Interviewer: What surface of the target does this antibody cover?

Designer: It covers a short loop and the neighbouring helices of a co-chaperone DjlA N-terminal domain-containing protein from Cytophagales. The surface mixes a hydrophobic patch with acidic and basic side chains.

Interviewer: Here is the target sequence: MNTRSENSILIKLYYLTASADGRISENEKIFFKAMCEHEEISEDEVESTLPLLMSREEDEVMNECIKDLKTRSKKFQIEAVAWMATIANSDGFMAQEEWQLIYRLYNKEFSLDLSELLLIQKKHMKYCLKFKSMHAA

And here is the starting antibody Fv: VH: EVQLVESGGGLVQPGGSLRLSCAASGFTIRNDIIHWVRQAPGKGLEWVASIMPRVGKTSYADSVKGRFTISADTSKNTAYLQMNSLRAEDTAVYYCARQYVDRYFSRGGLDYWGQGTLVTVSS VL: DIQMTQSPSSLSASVGDRVTITCRASQSIRHYLAWYQQKPGKAPKLLIYSADSLESGVPSRFSGSRSGTDFTLTISSLQPEDFATYYCQQYRSYPLTFGQGTKVEIK

Modelled complex:
Amino acid sequence: MNTRSENSILIKLYYLTASADGRISENEKIFFKAMCEHEEISEDEVESTLPLLMSREEDEVMNECIKDLKTRSKKFQIEAVAWMATIANSDGFMAQEEWQLIYRLYNKEFSLDLSELLLIQKKHMKYCLKFKSMHAA
Amino acid sequence: EVQLVESGGGLVQPGGSLRLSCAASGFTIRNDIIHWVRQAPGKGLEWVASIMPRVGKTSYADSVKGRFTISADTSKNTAYLQMNSLRAEDTAVYYCARQYVDRYFSRGGLDYWGQGTLVTVSS
Amino acid sequence: DIQMTQSPSSLSASVGDRVTITCRASQSIRHYLAWYQQKPGKAPKLLIYSADSLESGVPSRFSGSRSGTDFTLTISSLQPEDFATYYCQQYRSYPLTFGQGTKVEIK
């Protein structure tokens, strides 16, 4: 079970990832909803965090997010970046801006083990695809 | 259907004040961003102010900062623009417009506009 | 502040022509770009958002594209009802800014 601070990190990462090229796709929104269900992030937490991010400079939000993420366990860092990669790949393709963000985090900022990251991303992708199929009209 | 209706425009002397209203229906203004955009006669569009009612965040163009105040009353589903210390260059049609923000906080352009209300600042 | 430079300021074209209007941002605005149509005496109408996404109910002859800080609105086959002034607008950062407009006249 995540702390409130950890939930805030995941919400910020969603926003930064999904809006990296200036738009958020429908599949990215569905995958975010799946992440929130999986991580037990309430709608109240989302509604209290996301609107504030829209009015802030993205570099400021990114730097804050990196600072907060550095205080967390390596396990949480890997889980969080795996969620970013899963949501960014929701259409089967990543925009260059999304890939650059994910590369910066896993490689430059946190030196995460890529094999472990990809394994966790695969688990998250499976969850999100199941979630999407259950909520298809 | 989504509608925005501006009111409160009129003739005012320089240095005077007016309060514009933007009554919304067909959506809840709390969840979106409301903008005021003005257009001087024969001129282009100029953004004036914005409010995000959910969090109370406001922003202003430099030309109106300190003189205009945007606000919202979510219980009445209405946004307002209080205009003080009016100048001749504030003469324009004032539009309110919605910027849709979905529940996962992606945003687009200004998708619904009111009909506009004319403000004339003249001696 | 981000300046939006729109060109041309006006143009004349015949029904059926392909019309192209350009807008240049003074710095990166990513895909935070909208296009509006305004007819005399009317409020602006949103055509394109996110640089290239067509607003619901807008005819498919309208399209938008981005190349870096250069943005283009295209009308593939101009119709009589497309006589209007067109504005681009960035919404990346405050202050929000519009281009100066392009008046399209039908010959």

How should we read the comparisons?

Designer: All structures and binding outcomes here are computational estimates, and none has been measured. Each variant is compared with the parent, the best design so far. Antibody residues are marked heavy or light, and numbering runs sequentially along each chain.

Interviewer: What happens with R to Y at heavy position 107, together with S to D at light position 50?

Designer: The variant ranks far lower. In the parent, heavy R107 in CDR-H3 rests against target M54, while light S50 in CDR-L2 grazes target R23. An aspartate near that arginine might look attractive, but the variant has no reliable predicted placement, so neither its contacts nor each swap's share of the loss can be read.

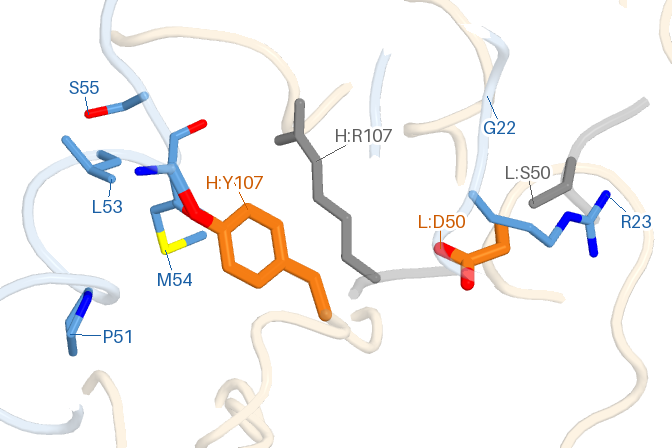
R to Y at heavy 107 and S to D at light 50, with old side chains gray, new ones orange, and target residues including R23 and M54 blue. Throughout, dashed lines are the polar contacts of just the one model drawn; a bond that most other predictions lack is treated as absent in the text.

Interviewer: And S to E at heavy position 106?

Designer: That ranks far lower than the parent. The serine, in CDR-H3, hydrogen bonds to target K29. Glutamate could in principle pair with that lysine, but no dependable complex emerges. Its extra length or its charge may be hard to accommodate here.

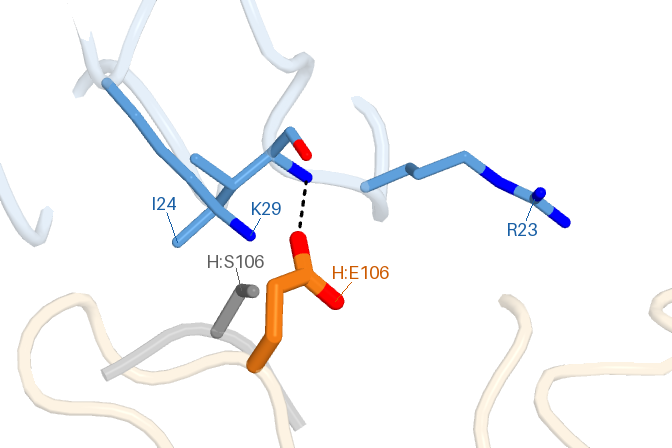
S to E at heavy 106, beside target R23, I24 and K29.

Interviewer: How about V to T at heavy position 55 with D to Y at light position 52?

Designer: The pair ranks much lower. The parent's heavy V55 in CDR-H2 touches target L52, and light D52 in CDR-L2 forms a salt bridge with target R23. The swaps make the first more polar and remove the second's charge. Either could hurt, but the new arrangement is too uncertain to say.

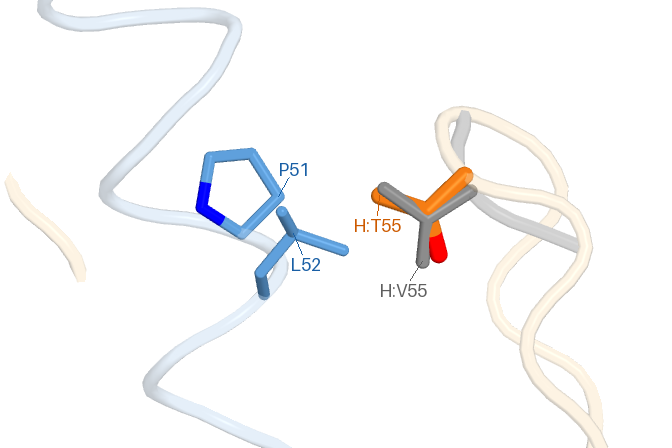
V to T at heavy 55, near target P51 and L52.

Interviewer: What about D to E at heavy position 102 and F to W at heavy position 105?

Designer: This variant ranks lower. Heavy D102 forms a salt bridge with target K29 while lying near the like charge of target E26. Heavy F105 lies against target L50, P51 and M54. Both swaps enlarge CDR-H3 side chains, so crowding is plausible, though there is no trustworthy pose to confirm it.

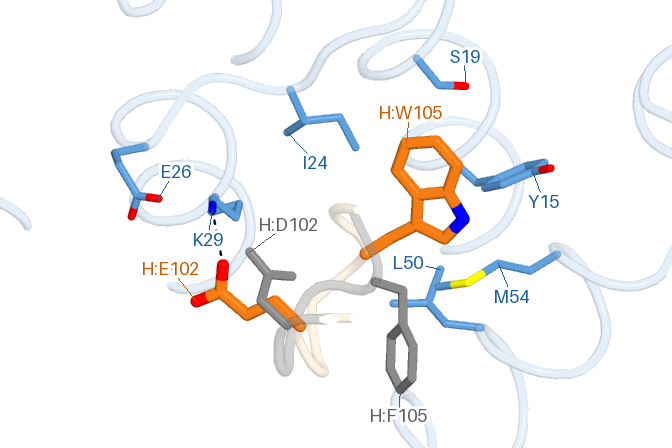
D to E at heavy 102 and F to W at heavy 105, with target E26, K29, L50 and M54.

Interviewer: What does R to F at heavy position 107 do?

Designer: It sends the design far lower, leaving the starting antibody as the parent. Phenylalanine might seem a natural partner for target M54, which the arginine touches, yet the prediction cannot place this variant with confidence. Both variants with a ring here fare badly, suggesting that arginine's flexibility or charge matters.

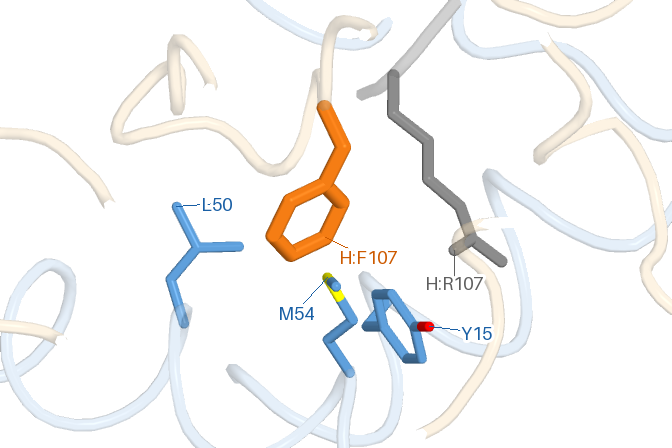
R to F at heavy 107, near target Y15, L50 and M54.

Interviewer: And R to K at light position 30 with H to Y at light position 31?

Designer: Together they rank higher, and both enter the parent. These CDR-L1 residues face the target's loop. Light K30 keeps the arginine's salt bridge to target E58 and adds a hydrogen bond to the backbone of target A20. Light Y31 keeps the backbone-to-backbone hydrogen bond with target D21, gives up histidine's additional bond to that backbone, and lies against target D21 and R23. The pair may fit the loop more closely, but neither swap can take the credit alone.

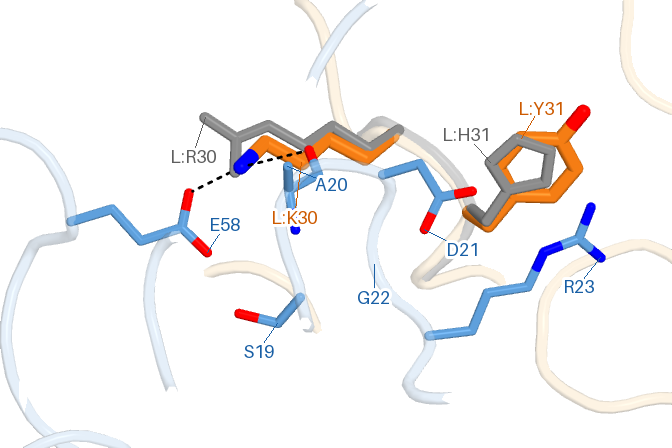
R to K at light 30 and H to Y at light 31, with target A20, D21, R23 and E58.

Interviewer: How does F to G at heavy position 105 fare?

Designer: It ranks higher and is carried forward. The ring's contacts with target L50, P51 and M54 give way to glancing ones with target Y15, I24, L50 and M54. Elsewhere, heavy R103 gains a salt bridge to target E47. Losing hydrophobic contact usually costs something, so my inference is that less bulk, or a freer backbone, lets CDR-H3 settle more comfortably.

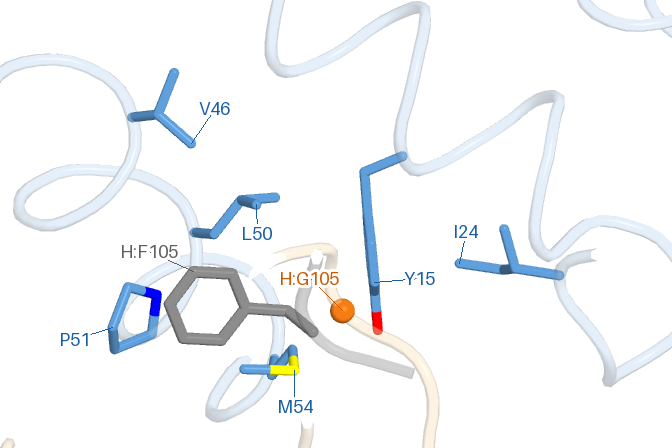
F to G at heavy 105, among target Y15, I24, L50, P51 and M54.

Interviewer: Take R to N at heavy position 54 and S to L at heavy position 106.

Designer: That combination ranks far lower. In this parent, heavy R54 in CDR-H2 hydrogen bonds to the backbone of target E47 and leans on target P51, whereas the shorter asparagine only brushes the proline. Heavy S106 now touches target I24, and leucine extends that contact to target G22 and R23. The lost hydrogen bond or the added bulk could be responsible.

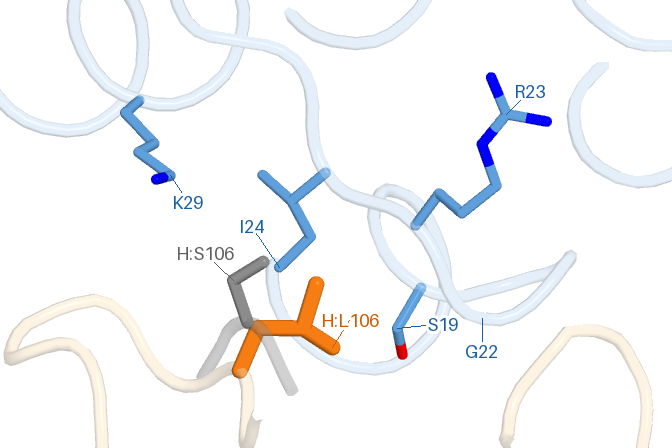
S to L at heavy 106, alongside target G22, R23 and I24.

Interviewer: What about Y to K at heavy position 104 with G to F at heavy position 105?

Designer: The result ranks much lower. Heavy Y104 lies against target K29, F32 and K33, and its backbone hydrogen bonds to target Y14. Lysine loses that bond and the contact with target K33, and brings positive charge beside target K29. The restored phenylalanine touches target E47, L50, P51 and M54, while light S50 loses contact with target R23. Phenylalanine already compares poorly with glycine here, so both swaps may contribute.

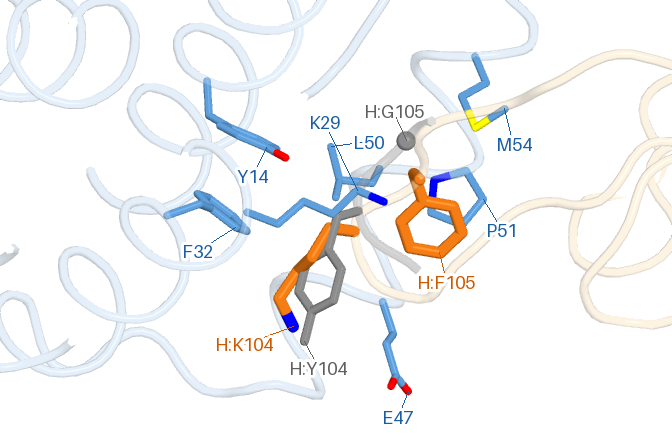
Y to K at heavy 104 and G to F at heavy 105, with target Y14, K29, F32, L50 and M54.

Interviewer: And Y to I at light position 32?

Designer: It ranks about level, so the parent keeps tyrosine. Either side chain at this CDR-L1 position rests on target G22, suggesting that the contact needs no aromatic ring. Heavy M52 loses touch with target M54, and light Y31 with target G22, at no evident cost.

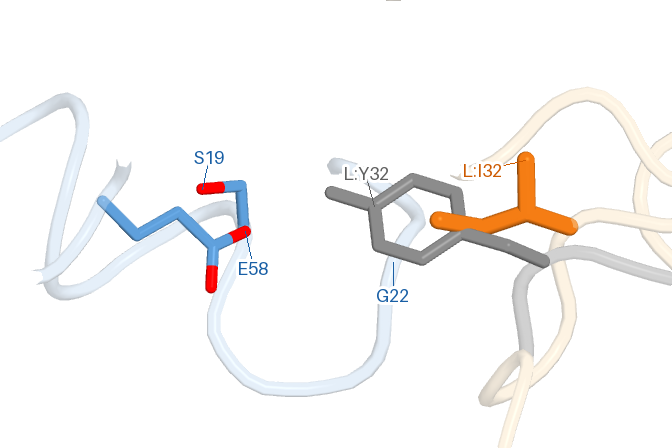
Y to I at light 32, near target S19, G22 and E58.

Interviewer: What comes of G to P at heavy position 105?

Designer: The ranking hardly moves, and glycine stays. Proline makes fuller contact with target Y15, L50 and M54, but heavy M52 loses target P51 and light S50 loses target R23, so gains and losses may cancel. Since rigid proline does about as well as glycine, modest size looks a better explanation than flexibility for this position's preference.

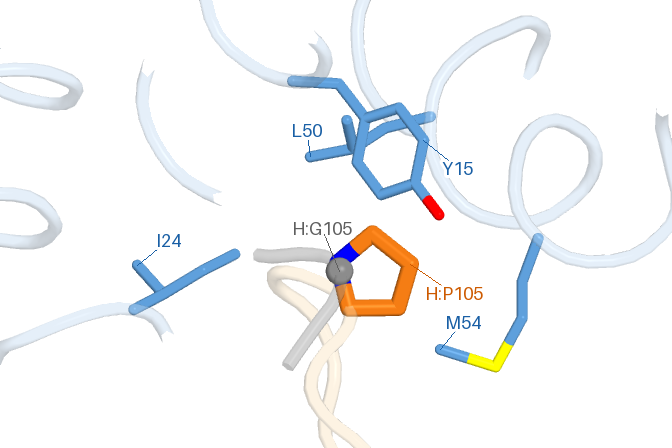
G to P at heavy 105, among target Y15, I24, L50 and M54.

Interviewer: How about D to E at heavy position 102 on its own?

Designer: Alone, it ranks lower. The salt bridge to target K29 survives, but the longer side chain brings its negative charge close to target E26, which the aspartate avoids in this parent. Repulsion may explain the drop. Heavy M52 and light Y31 also lose contacts, though the same losses are tolerated in the light I32 variant.

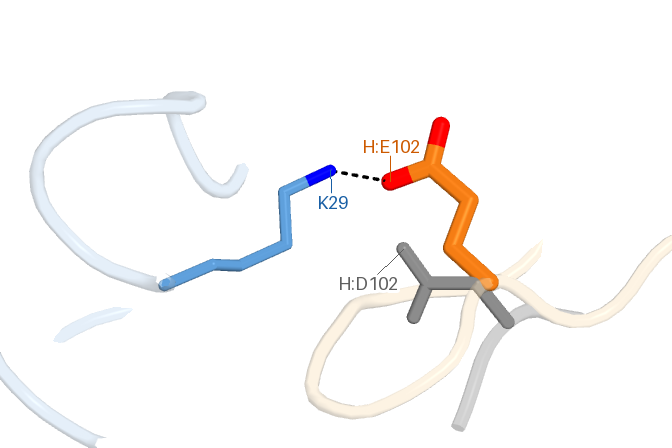
D to E at heavy 102, beside target K29.

Interviewer: And Y to F at light position 31?

Designer: The two rank about the same, and the parent is unchanged. Phenylalanine preserves the backbone hydrogen bond with target D21 and still lies against target D21 and R23, though no longer G22. The tyrosine hydroxyl appears to add little.

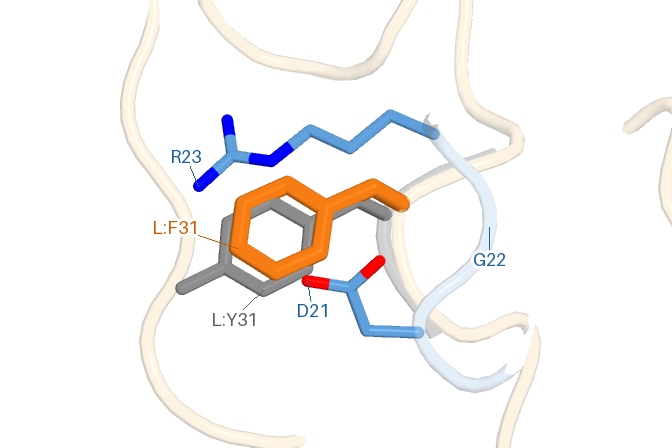
Y to F at light 31, with target D21, G22 and R23.

Interviewer: What happens with D to L at heavy position 102 and Y to K at light position 31?

Designer: This one ranks far lower. Leucine cannot form the salt bridge with target K29 and scarcely reaches it. Light K31 keeps the backbone bond and gains a salt bridge with target D21, but also sits near the positive charge of target R23. The lost pairing, the new repulsion or both may outweigh that gain.

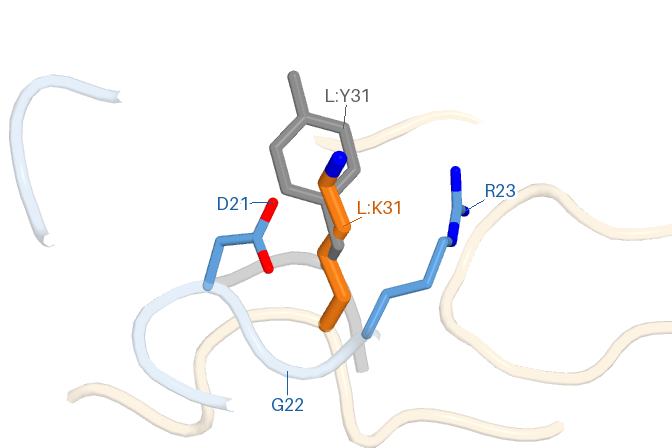
Y to K at light 31, with target D21, G22 and R23.

Interviewer: How about Y to F at heavy position 104 and Y to F at light position 91?

Designer: The variant ranks higher and becomes the parent. Heavy F104 keeps the backbone hydrogen bond to target Y14 and the contacts with target K29, F32 and K33. Light position 91, in CDR-L3, has no consistent target contact before or after. Heavy R103 loses its salt bridge to target E47 and approaches the like charge of target K33, while heavy M52 loses target M54. These contacts do not explain the improvement, and the two swaps cannot be separated.

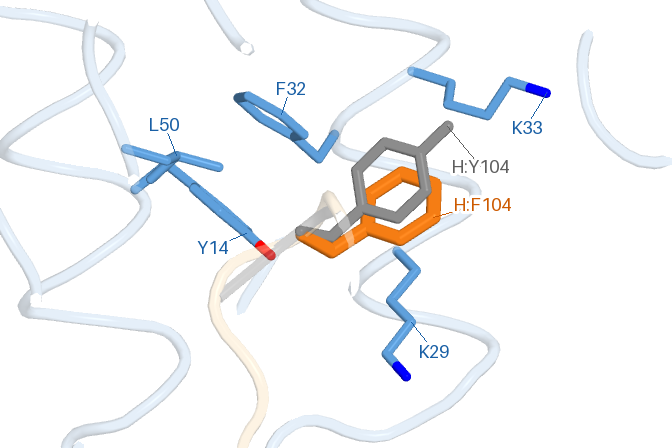
Y to F at heavy 104, among target Y14, K29, F32 and K33.

Interviewer: Which design ranks highest overall?

Designer: That one, and it ranks far higher than the start. It carries heavy F104 and G105 with light K30, Y31 and F91, and its interface is predicted with confidence.

Its sequence is: VH: EVQLVESGGGLVQPGGSLRLSCAASGFTIRNDIIHWVRQAPGKGLEWVASIMPRVGKTSYADSVKGRFTISADTSKNTAYLQMNSLRAEDTAVYYCARQYVDRFGSRGGLDYWGQGTLVTVSS VL: DIQMTQSPSSLSASVGDRVTITCRASQSIKYYLAWYQQKPGKAPKLLIYSADSLESGVPSRFSGSRSGTDFTLTISSLQPEDFATYYCQQFRSYPLTFGQGTKVEIK

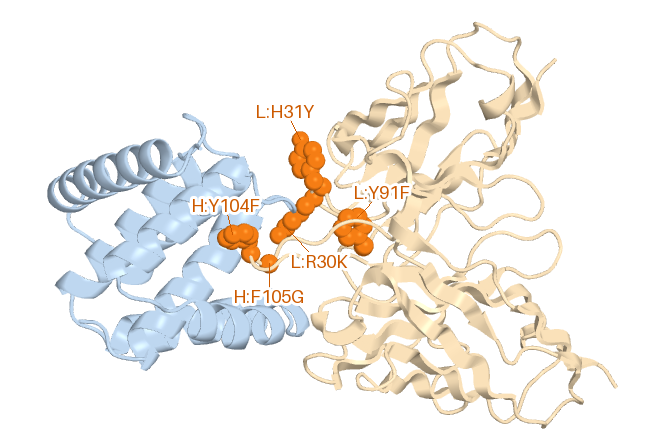
The whole final complex, with the target pale blue, the binder pale orange and side chains that differ from the start as orange spheres.

Interviewer: So what does this target want from a binder?

Designer: Along the target's loop, the predictions favor light K30, reaching target A20 and E58, paired with tyrosine or phenylalanine at light 31, whose backbone bonds to target D21. Light 32 accepts tyrosine or isoleucine. In the final model, light D52 pairs with target R23 and light R92 with target E58.

In CDR-H3, they favor a short acid at heavy 102 for target K29, an aromatic ring at heavy 104 against target K29, F32 and K33, and compact glycine or proline at heavy 105. Serine is preferred at heavy 106 and arginine at heavy 107. Heavy R54 and V55 cover target E47, P51 and L52, though no variant isolates their importance.

The predictions argue against large rings at heavy 105 or 107, longer side chains at heavy 102 or 106, and probably new positive charges beside target K29 or R23. On this surface, making more contact does not reliably improve predicted binding, and size and neighbouring charge seem to matter more.